Researcher: A phenylalanine sits in a target loop, just before two serines and an isoleucine. The target is a bacterial ABC transport system ATP-binding protein: MAENLIEVRNLVTSYGRRVIHKGISFDVKKGEIFAIIGGSGAGKSTLLRVLLLLKEPDKGEVIFGGYDISRLSEAQKQQLRNRMGVLFQSDALFSSITVGDNIVYSIVKRKRVPPWIACEMAMVKLQLANLGVDAFSMYPGELSGGMKKKAALARALALDPDVLFLDEPTSGLDPISADEFDRTIRQIVDIMGITVVMITHDLPSLLICDRVAVLAQGELVYCGSPQGLPEVGDPWVRQLVSGERGRRFLIGT

The starting binder is a nanobody: QVQLQESGGGLVQAGGSLRLSCVASGRISDDSEMVWFRQAPGKERKFVAAILDVYTSYAESVKGRFTISRDNAKNTVHLQMNSLKPEDTAVYYCHSRDADTGEQYWGKGTQVTVSS

Predicted complex (target, then binder):
């Protein structure tokens, strides 16, 4: 069943007089990896905060799992957020506790489980994120950038979310580590059936994505398969596809 | 909207002590991590100490000399700095982060100068 997990309809957002989204519409299907790309200032971060129920839209509708979020109480919104996992671009892990405790803290905060069960859950999430259980007792400051991303992914999976939001997850990674992270995401989706929404500038990452939305100047200029990107008329997309990164993407398709 | 304000900096002789405070104006979640960073002139901003609930962590260079503590009732975090060295001279910044929302806030900093 190709059901929608997220539906966005005529979304308008602003900060003061600055309009960010000018009536954008799209859907995200259950079990897909859906990418959002666009140039700097296109509104990707604002869109992420709307989807996380951290910013209210000025107009339009956001439907999550069949529920119109405008009709939810704050308590209901928090319950919905507990069904979301998030990997933010930077500073995803608390530095004052271990990697394992970062995951355990997320679990015990929201669930009434014994600490030993939370530890077992955390170890499973580390393995799912392709990070060894030896990392459990390490502090974030002891990790490489790639290991930090995997640890942050494990924490994002802590509560078995319905949707995983990834904000520039391969930014700052060398190409080998970025490819490994992308493969890990694809495997998690294949194993768990989880839905992924990924904000990225990294065209090779689109090779693992089912669909991509292109956001330009507050408007959605494309939504479809990544293979359709070369046909998009938007100047930023054309420049992106015609560069060295675009050649790598085209070769891999 | 959260604003962080540091206080307690100043000039002190080597071997002396200072107590820094950081007050948050606005609601900060009990689950937020509070962090002290410092930045010497021309250098990168460096981690000093962090507190999440009762859990604390320290940079090796300050371990045993500095103590971080948190008063949730007053929305305040403190950094007690003992046995100060000239190498501790820097602008000290208070930082708050929330892993669930991605929200991060920085104070404007307070100058600490340790004379030999």
């Amino acid at each position: 069943m190709a059901e929608n997990l997220i539906e966005v309809r005529n979304l308008v957002t602003s900060y003061g007089r600055r309009v960010i989204h000018k009536g954008i519409s799209f859907d995200v299907k259950k079990g897909e990896i859906f990418a959002i790309i666009g140039g700097s200032g296109a509104g990707k971060s604002t869109l992420l905060r709307v989807l996380l129920l951290l910013k209210e839209p000025d107009k339009g509708e956001v439907i999550f799992g069949g529920y119109d979020i405008s009709r939810l109480s704050e308590a209901q919104k928090q319950q919905l957020r507990n069904r979301m996992g998030v990997l933010f671009q930077s500073d995803a892990l608390f530095s004052s506790i271990t990697v394992g405790d970062n995951i355990v803290y997320s679990i015990v905060k929201r669930k009434r489980v014994p600490p030993w069960i939370a530890c077992e859950m955390a170890m499973v999430k580390l393995q799912l994120a392709n990070l060894g259980v030896d990392a459990f007792s390490m502090y974030p400051g002891e990790l490489s950038g790639g290991m930090k991303k995997k640890a942050a992914l494990a924490r994002a999976l802590a509560l078995d979310p319905d949707v995983l939001f990834l904000d520039e997850p391969t930014s700052g990674l060398d190409p080998i580590s970025a490819d490994e992270f992308d493969r890990t995401i694809r495997q998690i989706v294949d194993i768990m059936g989880i839905t992924v929404v990924m904000i990225t500038h990294d065209l090779p990452s689109l090779l693992i994505c089912d669909r991509v939305a292109v956001l330009a100047q507050g408007e959605l200029v494309y939504c479809g398969s990544p293979q359709g990107l070369p046909e998009v008329g938007d100047p930023w997309v054309r420049q992106l596809v015609s560069g060295e990164r675009g050649r790598r993407f085209l070769i891999g398709t | 909207q959260v604003q962080l304000q540091e206080s307690g900096g100043g000039l002190v002789q080597a071997g002396g002590s200072l107590r820094l405070s950081c007050v948050a104006s606005g609601r900060i979640s009990d689950d937020s991590e509070m962090v002290w960073f410092r930045q010497a002139p021309g250098k990168e901003r460096k981690f000093v100490a962090a507190i999440l609930d009762v859990y604390t962590s320290y940079a090796e260079s300050v371990k045993g000399r500095f103590t971080i503590s948190r008063d949730n009732a007053k929305n305040t975090v403190h950094l007690q700095m003992n046995s100060l060295k000239p190498e501790d001279t820097a602008v000290y910044y208070c930082h708050s982060r929330d892993a669930d929302t991605g929200e991060q806030y920085w104070g404007k900093g307070t100058q600490v100068t340790v004379s030999s």

How do they meet, numbering each chain sequentially rather than by an antibody scheme?

Modeller: Every structure and outcome here is computed, not measured. That phenylalanine, target Phe94, touches the binder's Glu33, Leu52 and Ala99. Binder Glu33 also hydrogen-bonds to target Ser95 and Ser96, while binder Asp31, Asp100 and Glu103 pair with target Lys109, Arg110 and Arg49 respectively.

Researcher: How does binding shift with Glu33→Tyr, Leu52→Trp, Arg97→Asn and Thr101→Glu in the binder?

Modeller: Predicted binding shifts sharply downward. No reliable pose emerges, so the cause is uncertain. Tyr33 removes the CDR1 carboxylate that holds the target's serines, and Trp52 may crowd target Phe94, Ile97 and Tyr105.

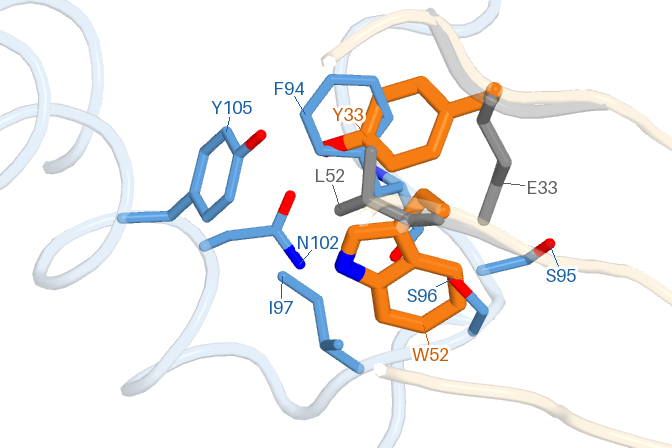
Glu33→Tyr and Leu52→Trp overlaid on the earlier pose near target Phe94 and Ser96, with old side chains gray, new ones orange and target residues blue. Throughout, dashed lines are the polar contacts of just the one model drawn; the text counts only contacts that most of the models share.

Researcher: Characterise the outcome of Glu33→Gln, Tyr55→Leu, Ala99→Tyr and Gln104→Ser.

Modeller: Greatly impaired predicted binding, again without a dependable pose. Glutamine keeps glutamate's shape but loses its charge, perhaps weakening those hydrogen bonds, and Tyr99 adds bulk near target Phe94. No replacement can be blamed alone.

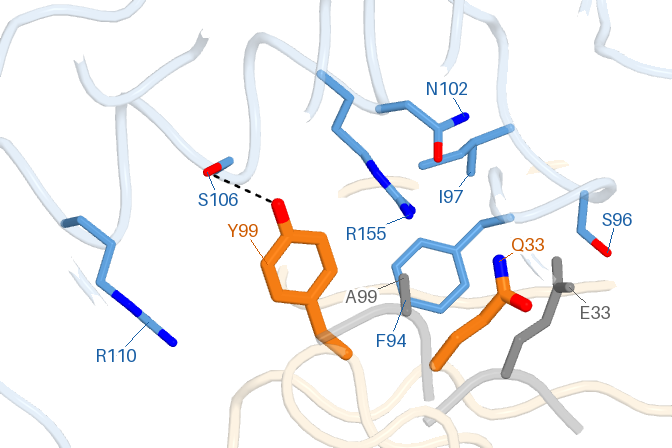
Glu33→Gln and Ala99→Tyr near target Phe94, Ser96 and Arg155.

Researcher: How does a design with Ala50→Leu, Leu52→Phe, Tyr55→Phe and Ser57→Ala fare?

Modeller: It is predicted to fare far worse. Its placement is uncertain. These CDR2 positions lie along target Phe94 to Ile97, where larger side chains at 50 and 52 may not fit.

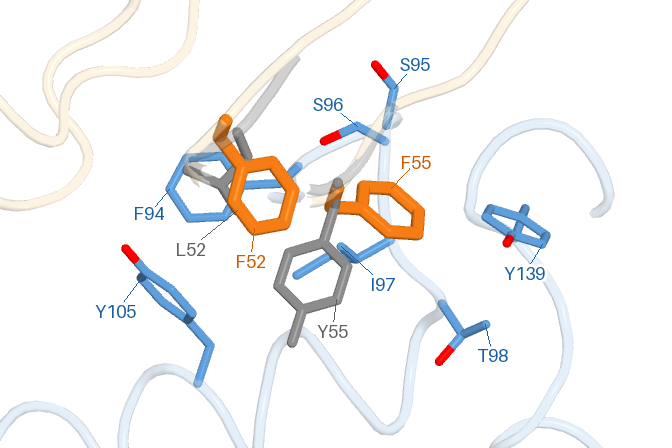
Leu52→Phe and Tyr55→Phe overlaid on the earlier pose near target Phe94, Ile97 and Tyr105.

Researcher: Would you expect Asp31→Glu to help engagement?

Modeller: Yes, it should help, and this becomes the parent sequence. The longer CDR1 acid keeps its salt bridge to target Lys109 but leaves target Tyr105, while binder Arg97 gains a hydrogen bond to the backbone of target Leu93. Extra reach may let the loops settle better, though other hydrogen bonds disappear.

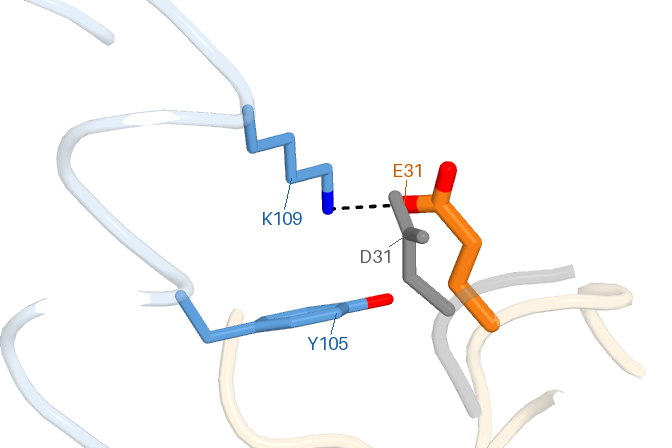
Asp31→Glu beside target Tyr105 and Lys109.

Researcher: Would a Thr101→Val design outcompete the parent sequence?

Modeller: No, it is predicted to lose. In CDR3, threonine rests against target Leu54, whereas the similarly sized but nonpolar valine only grazes target Gln78 and Arg81. Losing that packing may be the cost.

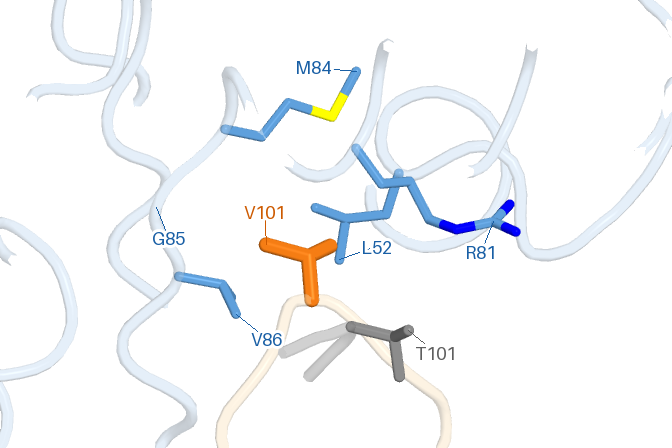
Thr101→Val near target Arg81 and Val86, with the old binder overlaid on the new pose.

Researcher: How does binding shift with Asp98→Asn, Ala99→Pro, Thr101→Val and Glu103→Asp?

Modeller: It shifts upward in the prediction, and all four carry forward. Where alanine touches just target Phe94, Pro99 also meets Ala92, Leu93 and Arg155. Binder Val101 now packs against target Leu54, and its backbone bonds to target Arg49, so valine's effect seems to depend on its neighbours. Binder Asp103 keeps the Arg49 salt bridge, and Asn98 makes no lasting contact.

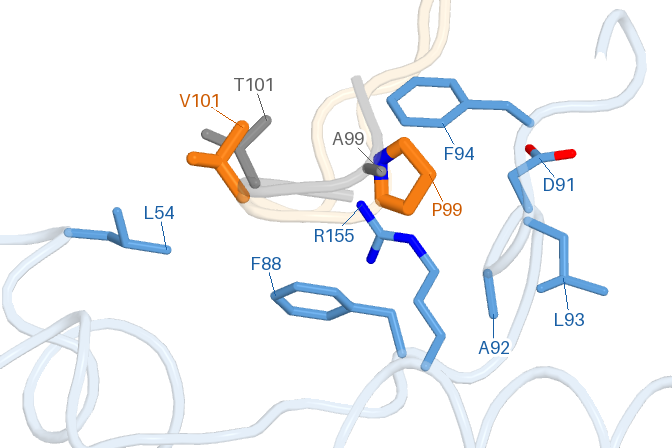
Ala99→Pro and Thr101→Val near target Leu54, Phe94 and Arg155.

Researcher: What is the outcome of Val101→Leu?

Modeller: Essentially unchanged predicted binding, so valine stays. Leucine loses contact with target Leu54 but keeps the backbone bond to target Arg49, suggesting that this packing is dispensable in the present loop.

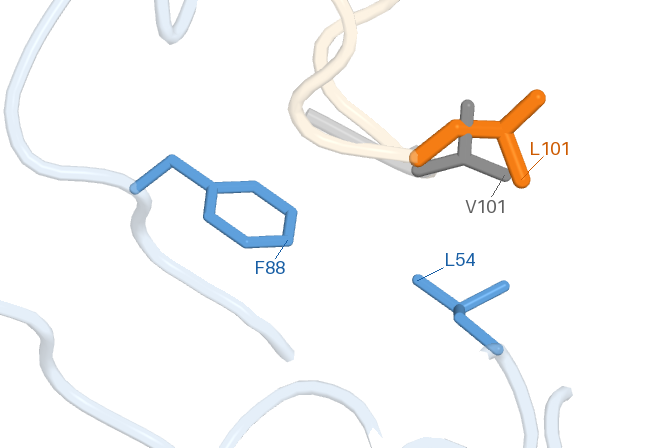
Val101→Leu near target Leu54 and Phe88.

Researcher: How does Glu33→Thr with Thr56→Glu and Asp103→Gln compare with the parent sequence?

Modeller: It fares far worse in the prediction. No pose is trustworthy, but threonine is probably too short to reproduce glutamate's bonds to target Ser95 and Ser96, and neutral Gln103 cannot form a salt bridge with target Arg49.

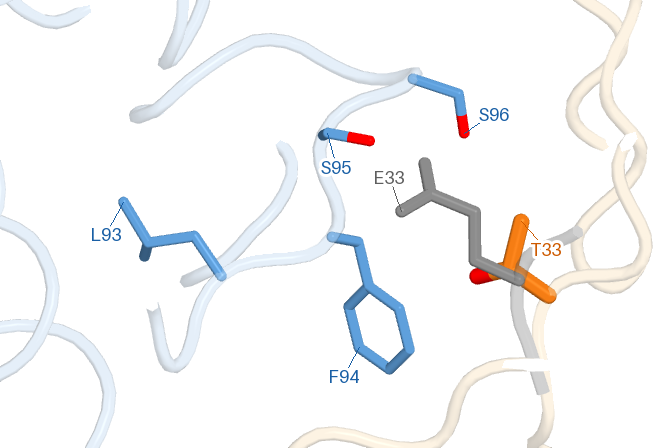
Glu33→Thr near target Phe94, Ser95 and Ser96.

Researcher: Should Ala50→Met, His95→Phe and Arg97→Phe help?

Modeller: No, they are expected to hinder engagement. Binder His95 hydrogen-bonds to target Asp91, and binder Arg97 forms a salt bridge with it while bonding to target Ser95. Phenylalanines can do neither, which probably leaves that acid poorly partnered. Met50, like alanine, touches target Ser96.

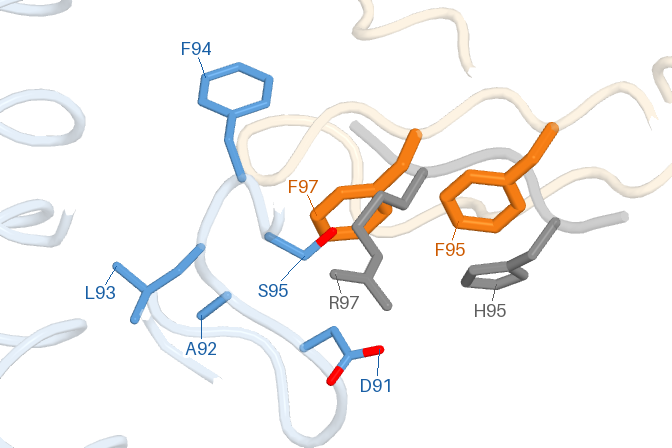
Arg97→Phe and His95→Phe near target Asp91 and Ser95.

Researcher: Would Glu31→Gln, Val35→Asn and Pro99→Leu outcompete the parent sequence?

Modeller: No, that design would plausibly lose. Leu99 keeps proline's partners and Asn35 adds a hydrogen bond to target Ser95. However, Gln31 trades salt bridges to target Lys109 and Arg110 for hydrogen bonding to Arg110, so lost charge pairing may contribute.

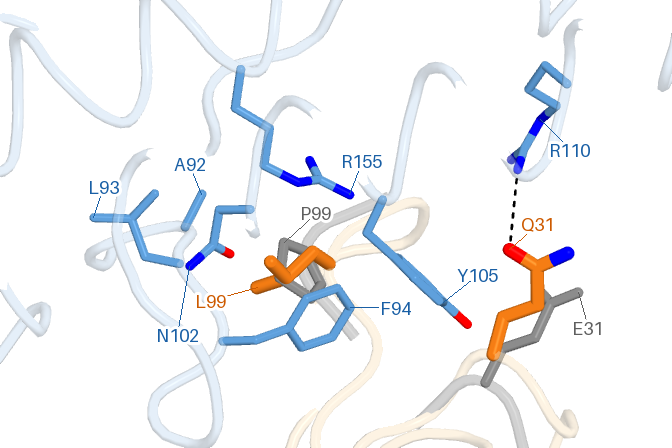
Pro99→Leu and Glu31→Gln near target Phe94, Arg110 and Arg155.

Researcher: Which way does binding shift with Ser57→Ala, Arg97→Val and Asp100→Val?

Modeller: Steeply downward, as modelled. Ala57 still touches target Ser96, but the valines give up salt bridges, from 97 to target Asp91 and from 100 to target Arg155, and hardly reach the target. The binder's bonds to target Arg49 also vanish.

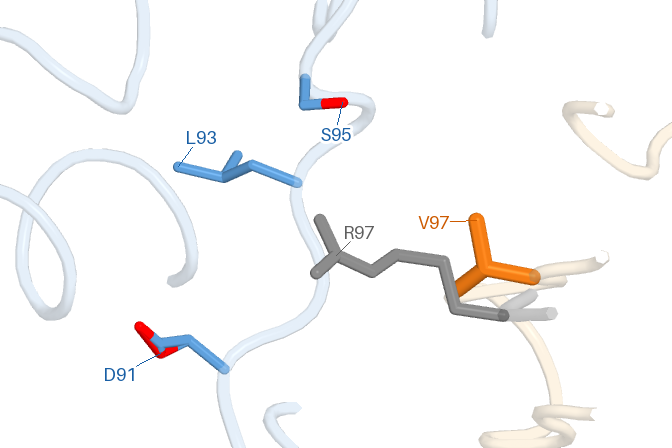
Arg97→Val near target Asp91, Leu93 and Ser95.

Researcher: Characterise Glu33→Ile, Arg97→Lys, Val101→Ile and Gly102→Pro.

Modeller: Severely impaired predicted binding, with no credible pose. Isoleucine's side chain cannot hydrogen-bond to the target's serines, and lysine, though positive, may not bridge target Asp91 and Ser95 as arginine does.

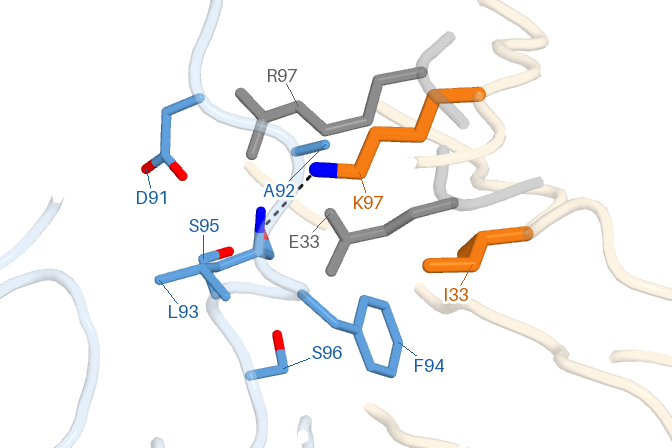
Glu33→Ile and Arg97→Lys near target Asp91, Ser95 and Ser96.

Researcher: How do Leu52→Arg, Tyr55→Phe and Gln104→Glu fare together?

Modeller: They are predicted to fare worse. Phe55 broadens its packing around target Ile97, but Arg52 loses target Tyr105 and Ser96. Glu104 still bonds to target Ser90, yet brings negative charge close to target Asp91, which probably repels it.

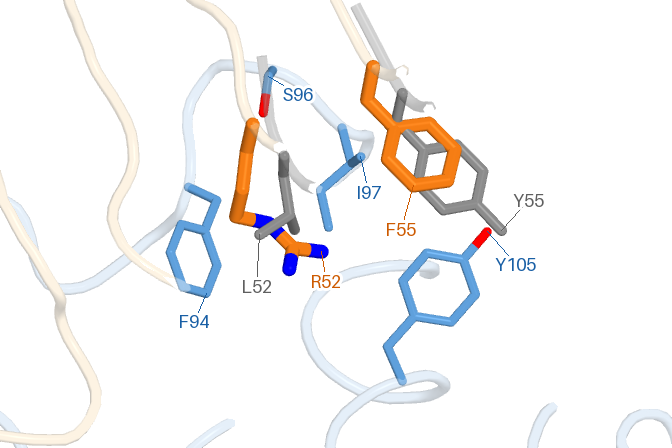
Leu52→Arg and Tyr55→Phe near target Phe94, Ile97 and Tyr105.

Researcher: Would you expect Pro99→Ala, Asp100→Pro and Gly102→Tyr to help?

Modeller: Yes, they should help, and all are kept. The pose shifts, and Ala99 only brushes the target. Where glycine offers almost nothing, Tyr102 takes over packing against target Phe94 and Arg155. Pro100 exchanges the Arg155 salt bridge for contact with the target helix bearing Gln78, Arg81 and Asn82. This wider coverage may explain the gain.

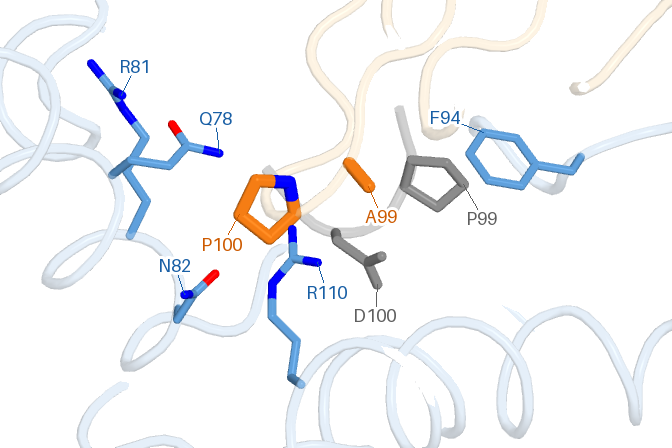
Pro99→Ala and Asp100→Pro near target Gln78, Arg81 and Phe94, with the old binder overlaid on the new pose.

Researcher: Which design is best overall?

Modeller: That last one, with a confidently modelled interface and far better predicted binding than the start: QVQLQESGGGLVQAGGSLRLSCVASGRISDESEMVWFRQAPGKERKFVAAILDVYTSYAESVKGRFTISRDNAKNTVHLQMNSLKPEDTAVYYCHSRNAPVYDQYWGKGTQVTVSS

It carries Asp31→Glu, Asp98→Asn, Asp100→Pro, Thr101→Val, Gly102→Tyr and Glu103→Asp.

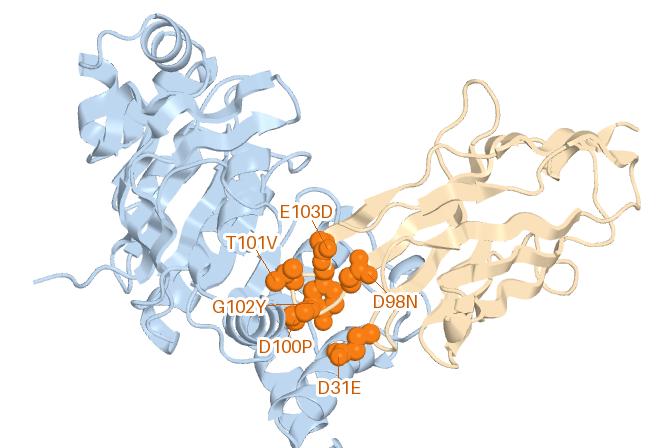
The final complex, with the target pale blue, the binder pale orange and side chains differing from the start as orange spheres.

Researcher: What does this target want from a binder?

Modeller: The predictions favour surrounding target Phe94 with binder Leu52, Arg97 and Tyr102, with Glu33 hydrogen-bonding to target Ser95 and Ser96 and Tyr55 covering target Ile97. They favour acids at binder 30 and 31, facing target Lys109 and Arg110, and compact nonpolar residues at 100 and 101, against the target's Arg81 helix. They disfavour replacing binder Glu33 or Arg97, enlarging Leu52 or placing an acid near target Asp91, though each warning comes from combined replacements.